The target is a CopC domain-containing protein from Shimia.

Target sequence: MKFLATILSGALLTAGAAGAQEFNCTFPKQGVNSWIRGQIIVKFDPATQTASVFDSLINQEFGAPIAAKVSTNNDKRLTVRWRLRNVQTRLGFAPSIDYTLSYLKQTGQANANAIAPLVDEPTRSPFSPGQYSAGGSCAPR

Starting minibinder sequence: QPLTPEERERLRQQLRALAPGSEEGRRVFDLLFGPSAELFAGHPKDAETFLVYDYGLTPEAARAYVEAWREQQ

A model of the two together, with the target as the first chain:
Amino acid sequence: MKFLATILSGALLTAGAAGAQEFNCTFPKQGVNSWIRGQIIVKFDPATQTASVFDSLINQEFGAPIAAKVSTNNDKRLTVRWRLRNVQTRLGFAPSIDYTLSYLKQTGQANANAIAPLVDEPTRSPFSPGQYSAGGSCAPR
Amino acid sequence: QPLTPEERERLRQQLRALAPGSEEGRRVFDLLFGPSAELFAGHPKDAETFLVYDYGLTPEAARAYVEAWREQQ
């Protein structure tokens, strides 16, 4: 019977968390009627140099966080990017939408941008280029 | 089996119409929130924010659902 060794191995479940960074990013002027949603959860794993993102559109399309590309990570800034395809919302339909989220670690300030060049948005001005931005903040979870 | 986007949207609409204390409200909440629960474990205010901003619940309904969920953990 070697169950004691297995139990001791189970006590190591917290070892991986020492490097993981999680951020709750909020954009107070956004909501369910926005292409950039009001809350985006970002996880960065420095051991693997990988990131994931989760918001209500990602929940709608995947039901779980998805991988995001890390374009910048240094002492001052984390920037992540992801793409969604064939997204239907109350605003309209986006065949493709590219997101960028940038977070300034020292201030907590965040910016999110989305580019949806072929978005079909019936109430959108014909002069609107399918580009969206939001200011907000991220905090460590 | 993950929910399809269409099923998820239908359940979100039902959740907004149901009372948080009702049996059907709890069942719908568990179906929708279950895949997200680990992400919000230990973060009840983040869960409330998600329910308000992204599910379209009132703050009162979101708080009620989150309180019930925490008691089950």

All structures and outcomes here are computed, with each effect judged by comparing predicted interfaces rather than by measurement.

The first mutant, S36A, ranks worse than the starting design. The binder's Ser36 sits in a loop and only grazes the target's Phe54 and Asn59, yet with alanine the binder cannot be placed reliably. The hydroxyl may matter more than such light contacts suggest. Serine stays.

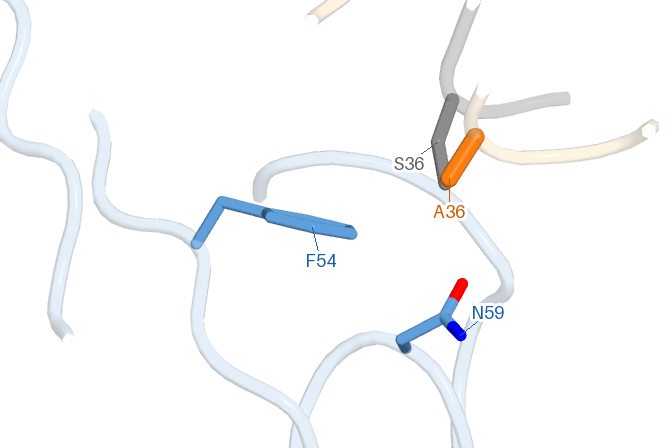
S36A beside the target's Phe54 and Asn59, with the old side chain in gray, the new one in orange and target residues in blue. Throughout, dashed lines are the polar contacts of just the one model drawn; the text follows the consensus of the predictions, so the two can differ.

F40L with D54Y is predicted to bind far worse. The binder's loop residue Phe40 lies against the target's Ile41 and Phe54, while its Asp54, in helix 3, rests on the target's Ser56. The mutant shrinks a hydrophobic contact and replaces a small acid with a bulky ring. No dependable pose emerges, and either change could be responsible.

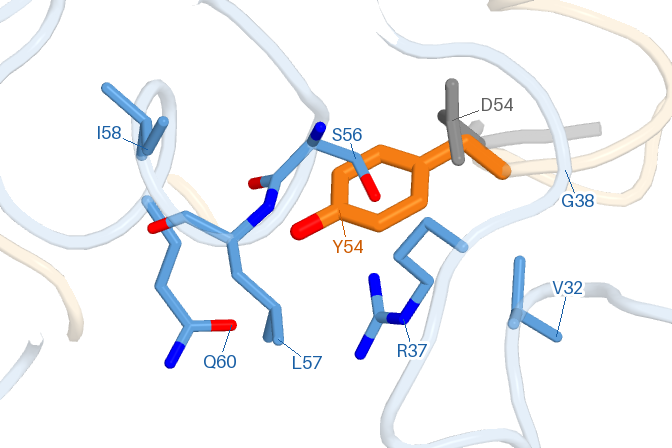
D54Y laid onto the earlier pose, near the target's Arg37, Gly38 and Ser56.

The calculation strongly disfavors T49Q with D54Q. Both lie in the binder's helix 3, where Thr49 touches the target's Gln39 and Asp54 touches its Ser56. Glutamine lengthens both side chains and removes the charge at 54. The binding mode becomes uncertain, and this pair alone cannot separate their effects.

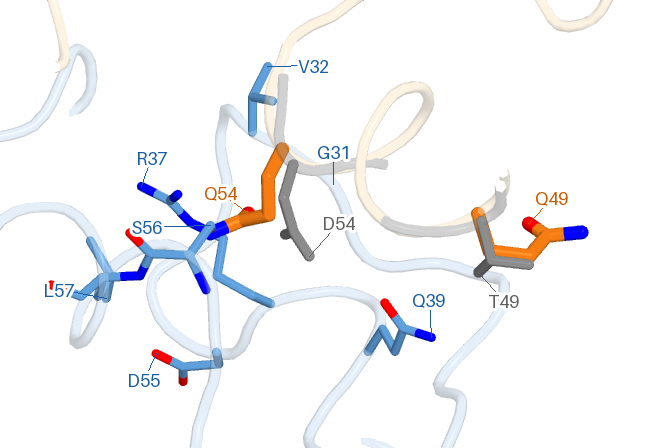
T49Q and D54Q laid onto the earlier pose, near the target's Arg37, Gln39 and Ser56.

P35Y with D54H also ranks far worse, with no trustworthy pose. The binder's Pro35 has no lasting target contact, though its ring may help shape the loop. Histidine replaces the acid beside the target's Ser56. A changed Asp54 is common to this mutant and the previous two, which casts suspicion on that substitution.

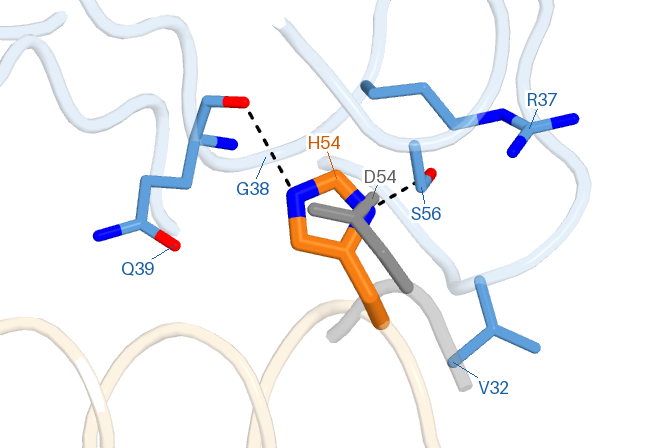
D54H among the target's Arg37, Gly38, Gln39 and Ser56.

R12Y with Y53L is predicted to improve binding. In the binder's helix 1, Arg12 had no persistent contact, and Tyr12 just brushes the target's Val32. In helix 3, Tyr53 lay against the target's Gly38, whereas Leu53 meets both Gly38 and Thr26. Elsewhere, the binder's Asp54 gains a salt bridge to the target's Arg37, and its Pro35 and Ser36 settle against Gly63 and Phe54, respectively, although its Phe50 leaves Asn59. The smaller leucine may let the helix seat better, but neither mutation is tested alone. Both are carried forward in the best design so far.

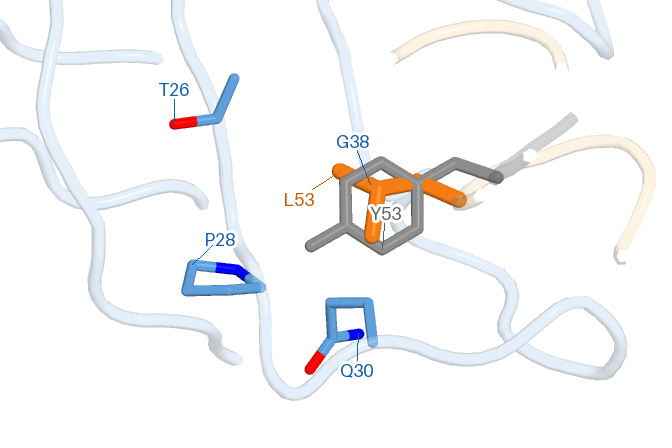
Y53L with the target's Thr26, Pro28, Gln30 and Gly38.

Combining H43E and D54Q is predicted to impair binding severely. The binder's loop residue His43 lies against the target's Arg141. Its Asp54 now pairs with the target's Arg37, hydrogen bonds to the backbone of Gly38 and Gln39, and touches Ser56. Glutamate might seem a natural partner for Arg141, but the mutant has no reliable pose, and any benefit could be masked by losing the aspartate.

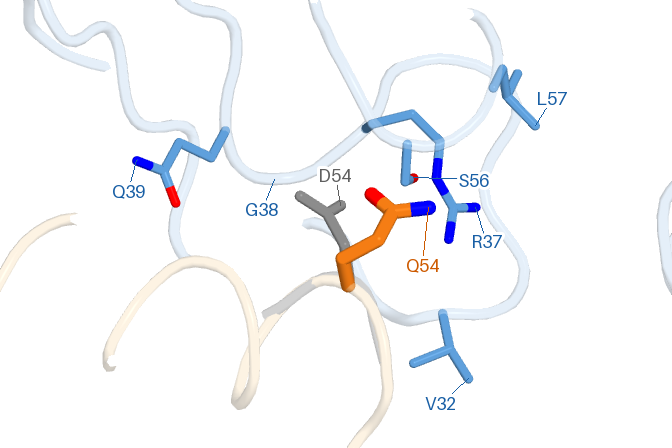
D54Q laid onto the earlier pose, near the target's Arg37, Gly38, Gln39 and Ser56.

L53P ranks far below the best design so far. The binder's Leu53 covers the target's Thr26 and Gly38, and with proline the complex is no longer predicted with confidence. Proline lacks the amide hydrogen a helix needs, so it probably distorts helix 3 as well as removing the leucine's packing.

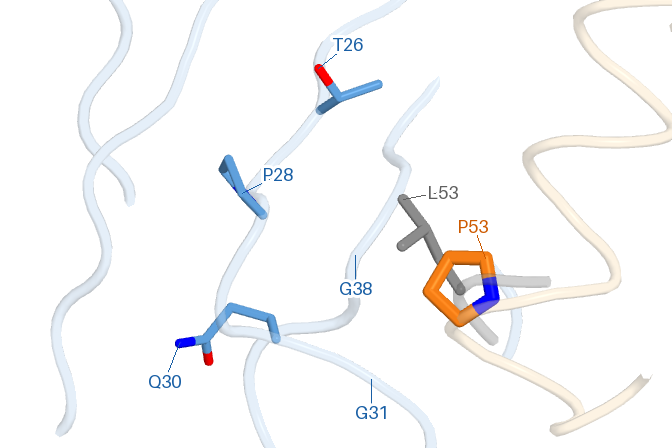
L53P near the target's Thr26, Pro28 and Gly38.

On its own, D54K is predicted to bind far worse and yields no settled pose. This isolates the importance of the binder's Asp54. Lysine brings a positive charge toward the target's Arg37 and cannot accept hydrogen bonds from the backbone at Gly38 and Gln39. Taken with the earlier substitutions, this suggests that the site needs a short, negatively charged acceptor.

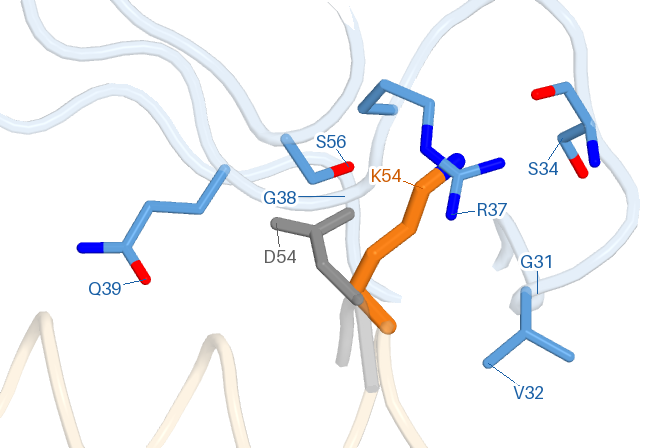
D54K laid onto the earlier pose, near the target's Arg37, Gly38, Gln39 and Ser56.

S36W with L39F is heavily disfavored by the calculation. In the binder's loop, Ser36 now touches the target's Phe54 and hydrogen bonds to Asn59. Leu39 lies on the target's Ile41 and Phe54, with a backbone hydrogen bond to Arg141. Two large rings may overcrowd this patch, and the serine hydroxyl is gone too, but the pose is too uncertain to show which matters.

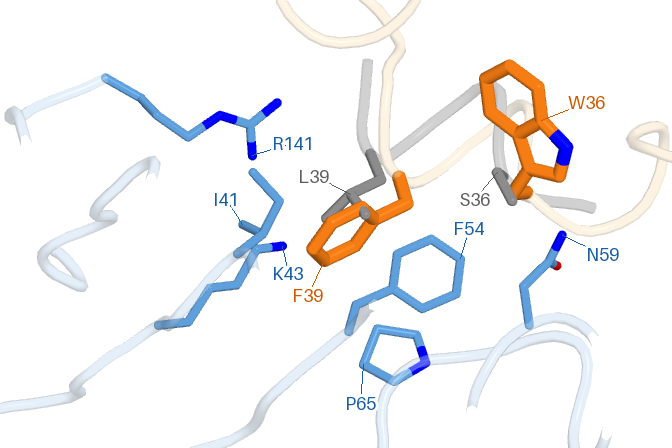
S36W and L39F around the target's Ile41, Phe54, Asn59 and Arg141.

The mutant carrying D46Y and Y55S ranks far worse. In helix 3, the binder's Asp46 forms a salt bridge with the target's Arg141, a hydrogen bond with Asn24 and a backbone hydrogen bond with Gln39. Its Tyr55 hydrogen bonds to the target's Asn59. Tyrosine cannot supply the charge at 46, and serine is probably too short at 55. No convincing pose remains.

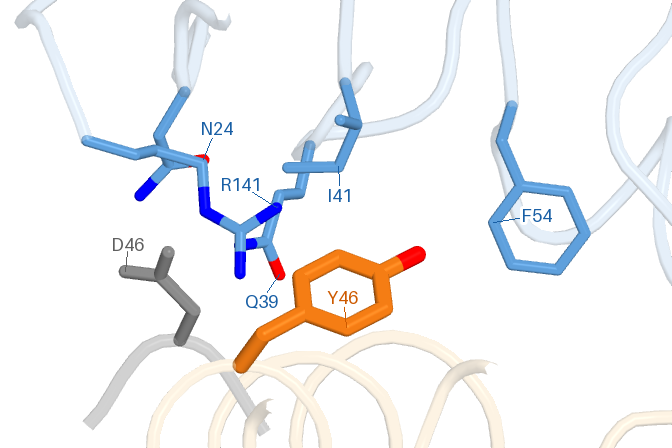
D46Y near the target's Asn24, Gln39 and Arg141.

E9D with T49D leaves predicted binding about the same. In the binder's helix 1, Glu9 forms a salt bridge with the target's Arg90, which the shorter Asp9 hardly reaches. At 49, threonine's packing on the target's Gln39 gives way to a hydrogen bond from aspartate to Asn24. The binder also loses Pro35's contact with Gly63 and Phe50's backbone bond to Gln39. Gains and losses may cancel, and neither mutation is kept.

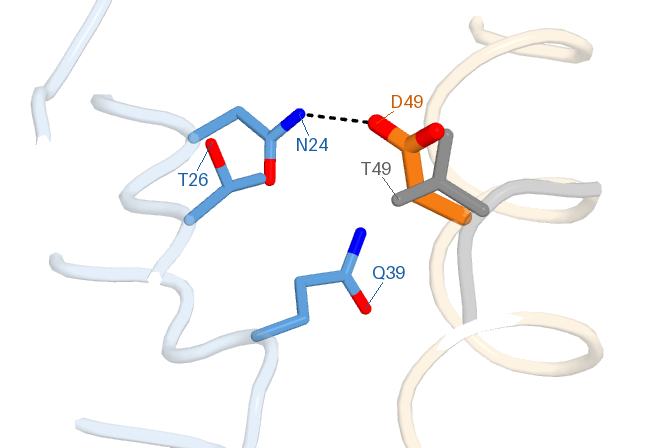
T49D beside the target's Asn24, Thr26 and Gln39.

T49H with D54F is predicted to bind worse. The binder adopts a different pose, in which His49 meets the target's Gly31 and Val32 rather than Gln39. The new phenylalanine at 54 lies against the target's Trp35, Arg37, Leu57 and Thr89, in place of the aspartate's polar network. These new contacts belong to another binding mode and apparently do not make up for those lost.

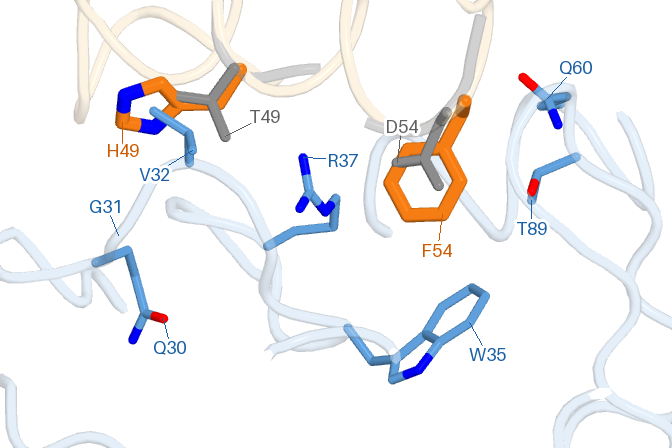
T49H and D54F with the old binder laid onto the new pose, near the target's Gly31, Val32, Trp35, Arg37 and Thr89.

The calculation favors L39V. Like leucine, the binder's Val39 lies on the target's Ile41 and Phe54 and makes the backbone hydrogen bond to Arg141, but it also touches Pro65. A compact, branched side chain may let the loop fit this hydrophobic patch more closely. The gain belongs to this single mutation, which joins the best design so far.

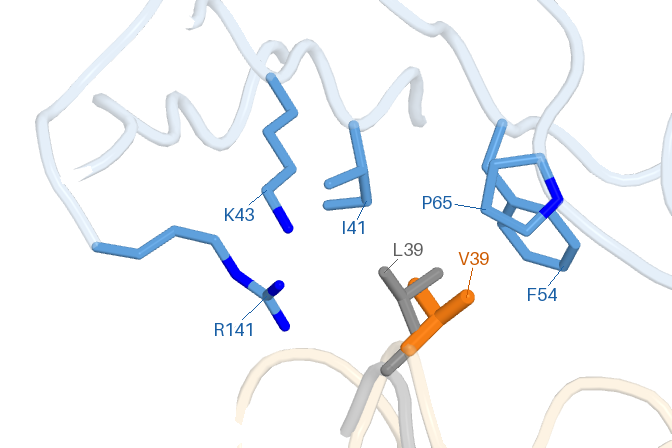
L39V with the target's Ile41, Phe54, Pro65 and Arg141.

P2K with T49Q ranks better. Near the binder's N-terminus, Pro2 only skimmed the target's Gln60, whereas Lys2 lies along Glu61 and forms a salt bridge with it. Gln49 keeps threonine's contact with the target's Gln39, adds packing on Thr26 and hydrogen bonds to Asn24. The binder's Tyr55 also comes to rest on Ser56. Either mutation could supply the gain, and both are carried forward. That Gln49 is accommodated here suggests D54Q was the liability in their earlier pairing.

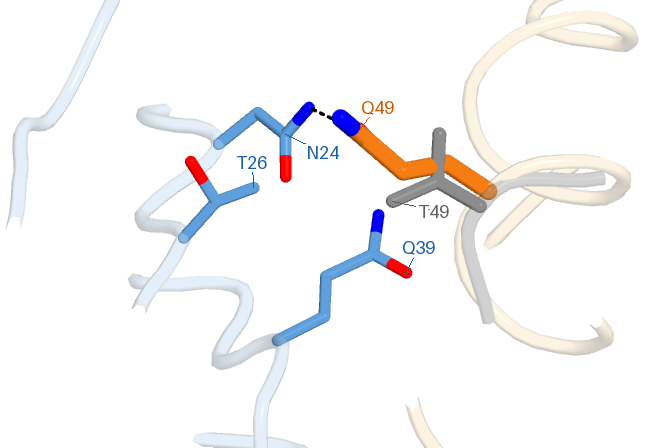
T49Q with the target's Asn24, Thr26 and Gln39.

D46F with Q49V is predicted to impair binding greatly, leaving the binder without a reliable placement. Both binder residues hydrogen bonded to the target's Asn24, and Asp46 also paired with Arg141. Phenylalanine and valine side chains can do neither, so these polar target groups would probably be covered without partners.

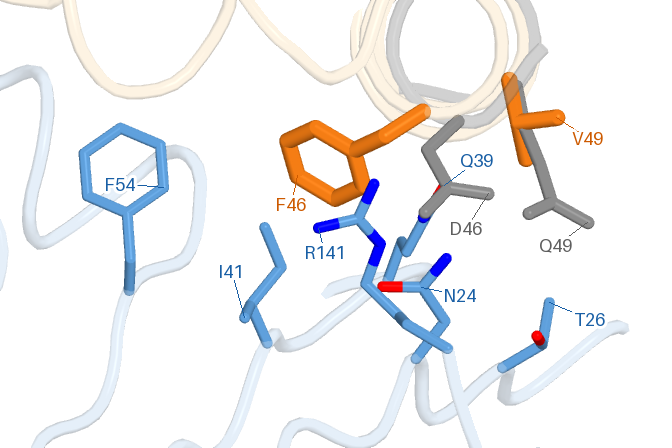
D46F and Q49V near the target's Asn24, Thr26, Gln39 and Arg141.

Y12H with Q49N ranks worse than the best design so far. The binder's Tyr12 lightly touched the target's Gln60 and Arg90, while His12 holds no regular contact. Asn49 keeps an amide but is a methylene shorter than glutamine, losing the hydrogen bond and only grazing the target's Asn24, Thr26 and Gln39. The binder's Phe40 also leaves Ile41, and its Phe50 leaves Gln39. Poorer reach at 49 is a plausible cause, though His12 may contribute.

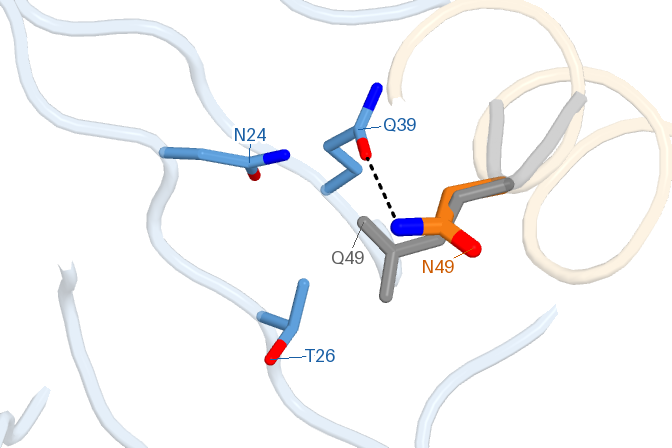
Q49N beside the target's Asn24, Thr26 and Gln39.

The single mutation F40Q is predicted to bind far worse. The binder's Gln40 finds a hydrogen bond to the target's Arg141 but gives up the ring's packing on Ile41 and Phe54. The binder's Val39 also loses Ile41, and its Asp54 loses the backbone bond to Arg37. An added hydrogen bond seems a poor exchange for an aromatic group that covers this patch and may steady the loop.

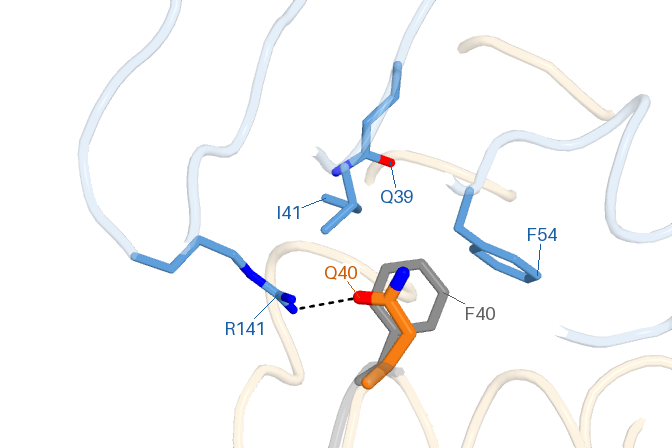
F40Q with the target's Gln39, Ile41, Phe54 and Arg141.

D46E with Y55Q is strongly disfavored by the calculation. The binder's Glu46 preserves the salt bridge to the target's Arg141 and the backbone bond to Gln39, but no longer hydrogen bonds to Asn24. Gln55 only brushes the target's Val32 and Ser56, whereas tyrosine lay on Ser56 and bonded to Asn59. The binder's Phe50 loses the target's Asp55, although its Asp54 regains a salt bridge to Arg37 that had lapsed. Keeping the charge is not enough to rescue this pair, and either mutation could be at fault.

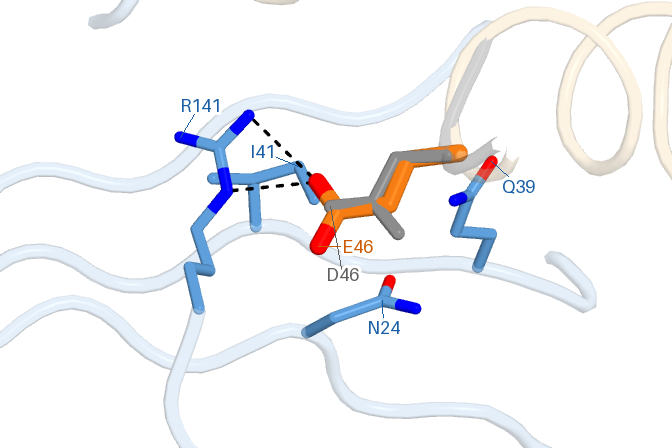
D46E with the target's Asn24, Gln39, Ile41 and Arg141.

The best design overall carries P2K, R12Y, L39V, T49Q and Y53L. It ranks far better than the starting design, and its interface is predicted with confidence.

Final sequence: QKLTPEERERLYQQLRALAPGSEEGRRVFDLLFGPSAEVFAGHPKDAEQFLVLDYGLTPEAARAYVEAWREQQ

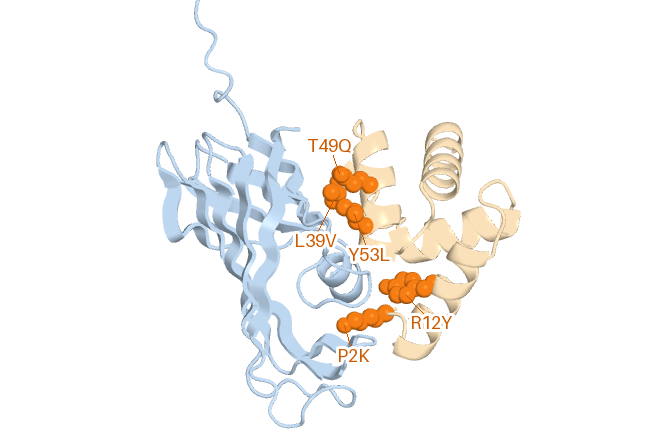
The final complex, with the target in pale blue, the binder in pale orange and side chains that differ from the start as orange spheres.

The predictions favor a binder that covers the target's Ile41, Phe54 and Pro65 with a compact valine at 39 and an aromatic ring at 40, beside a small hydroxyl at 36 for Asn59. In helix 3, they favor aspartate at 54 against the target's Arg37, Gly38 and Ser56, and aspartate at 46 between Asn24 and Arg141. The binder's Phe50 and Tyr55 fill out the contact around the target's Ser56, though Phe50 is never varied and positions 46 and 55 change only in pairs.

With support from paired mutations, the predictions also favor glutamine at 49 to reach the target's Asn24 and Thr26, leucine at 53 over Gly38, and lysine at 2 facing Glu61. They disfavor replacing either aspartate, putting proline in helix 3, making position 40 polar, or enlarging 36 and 39 together.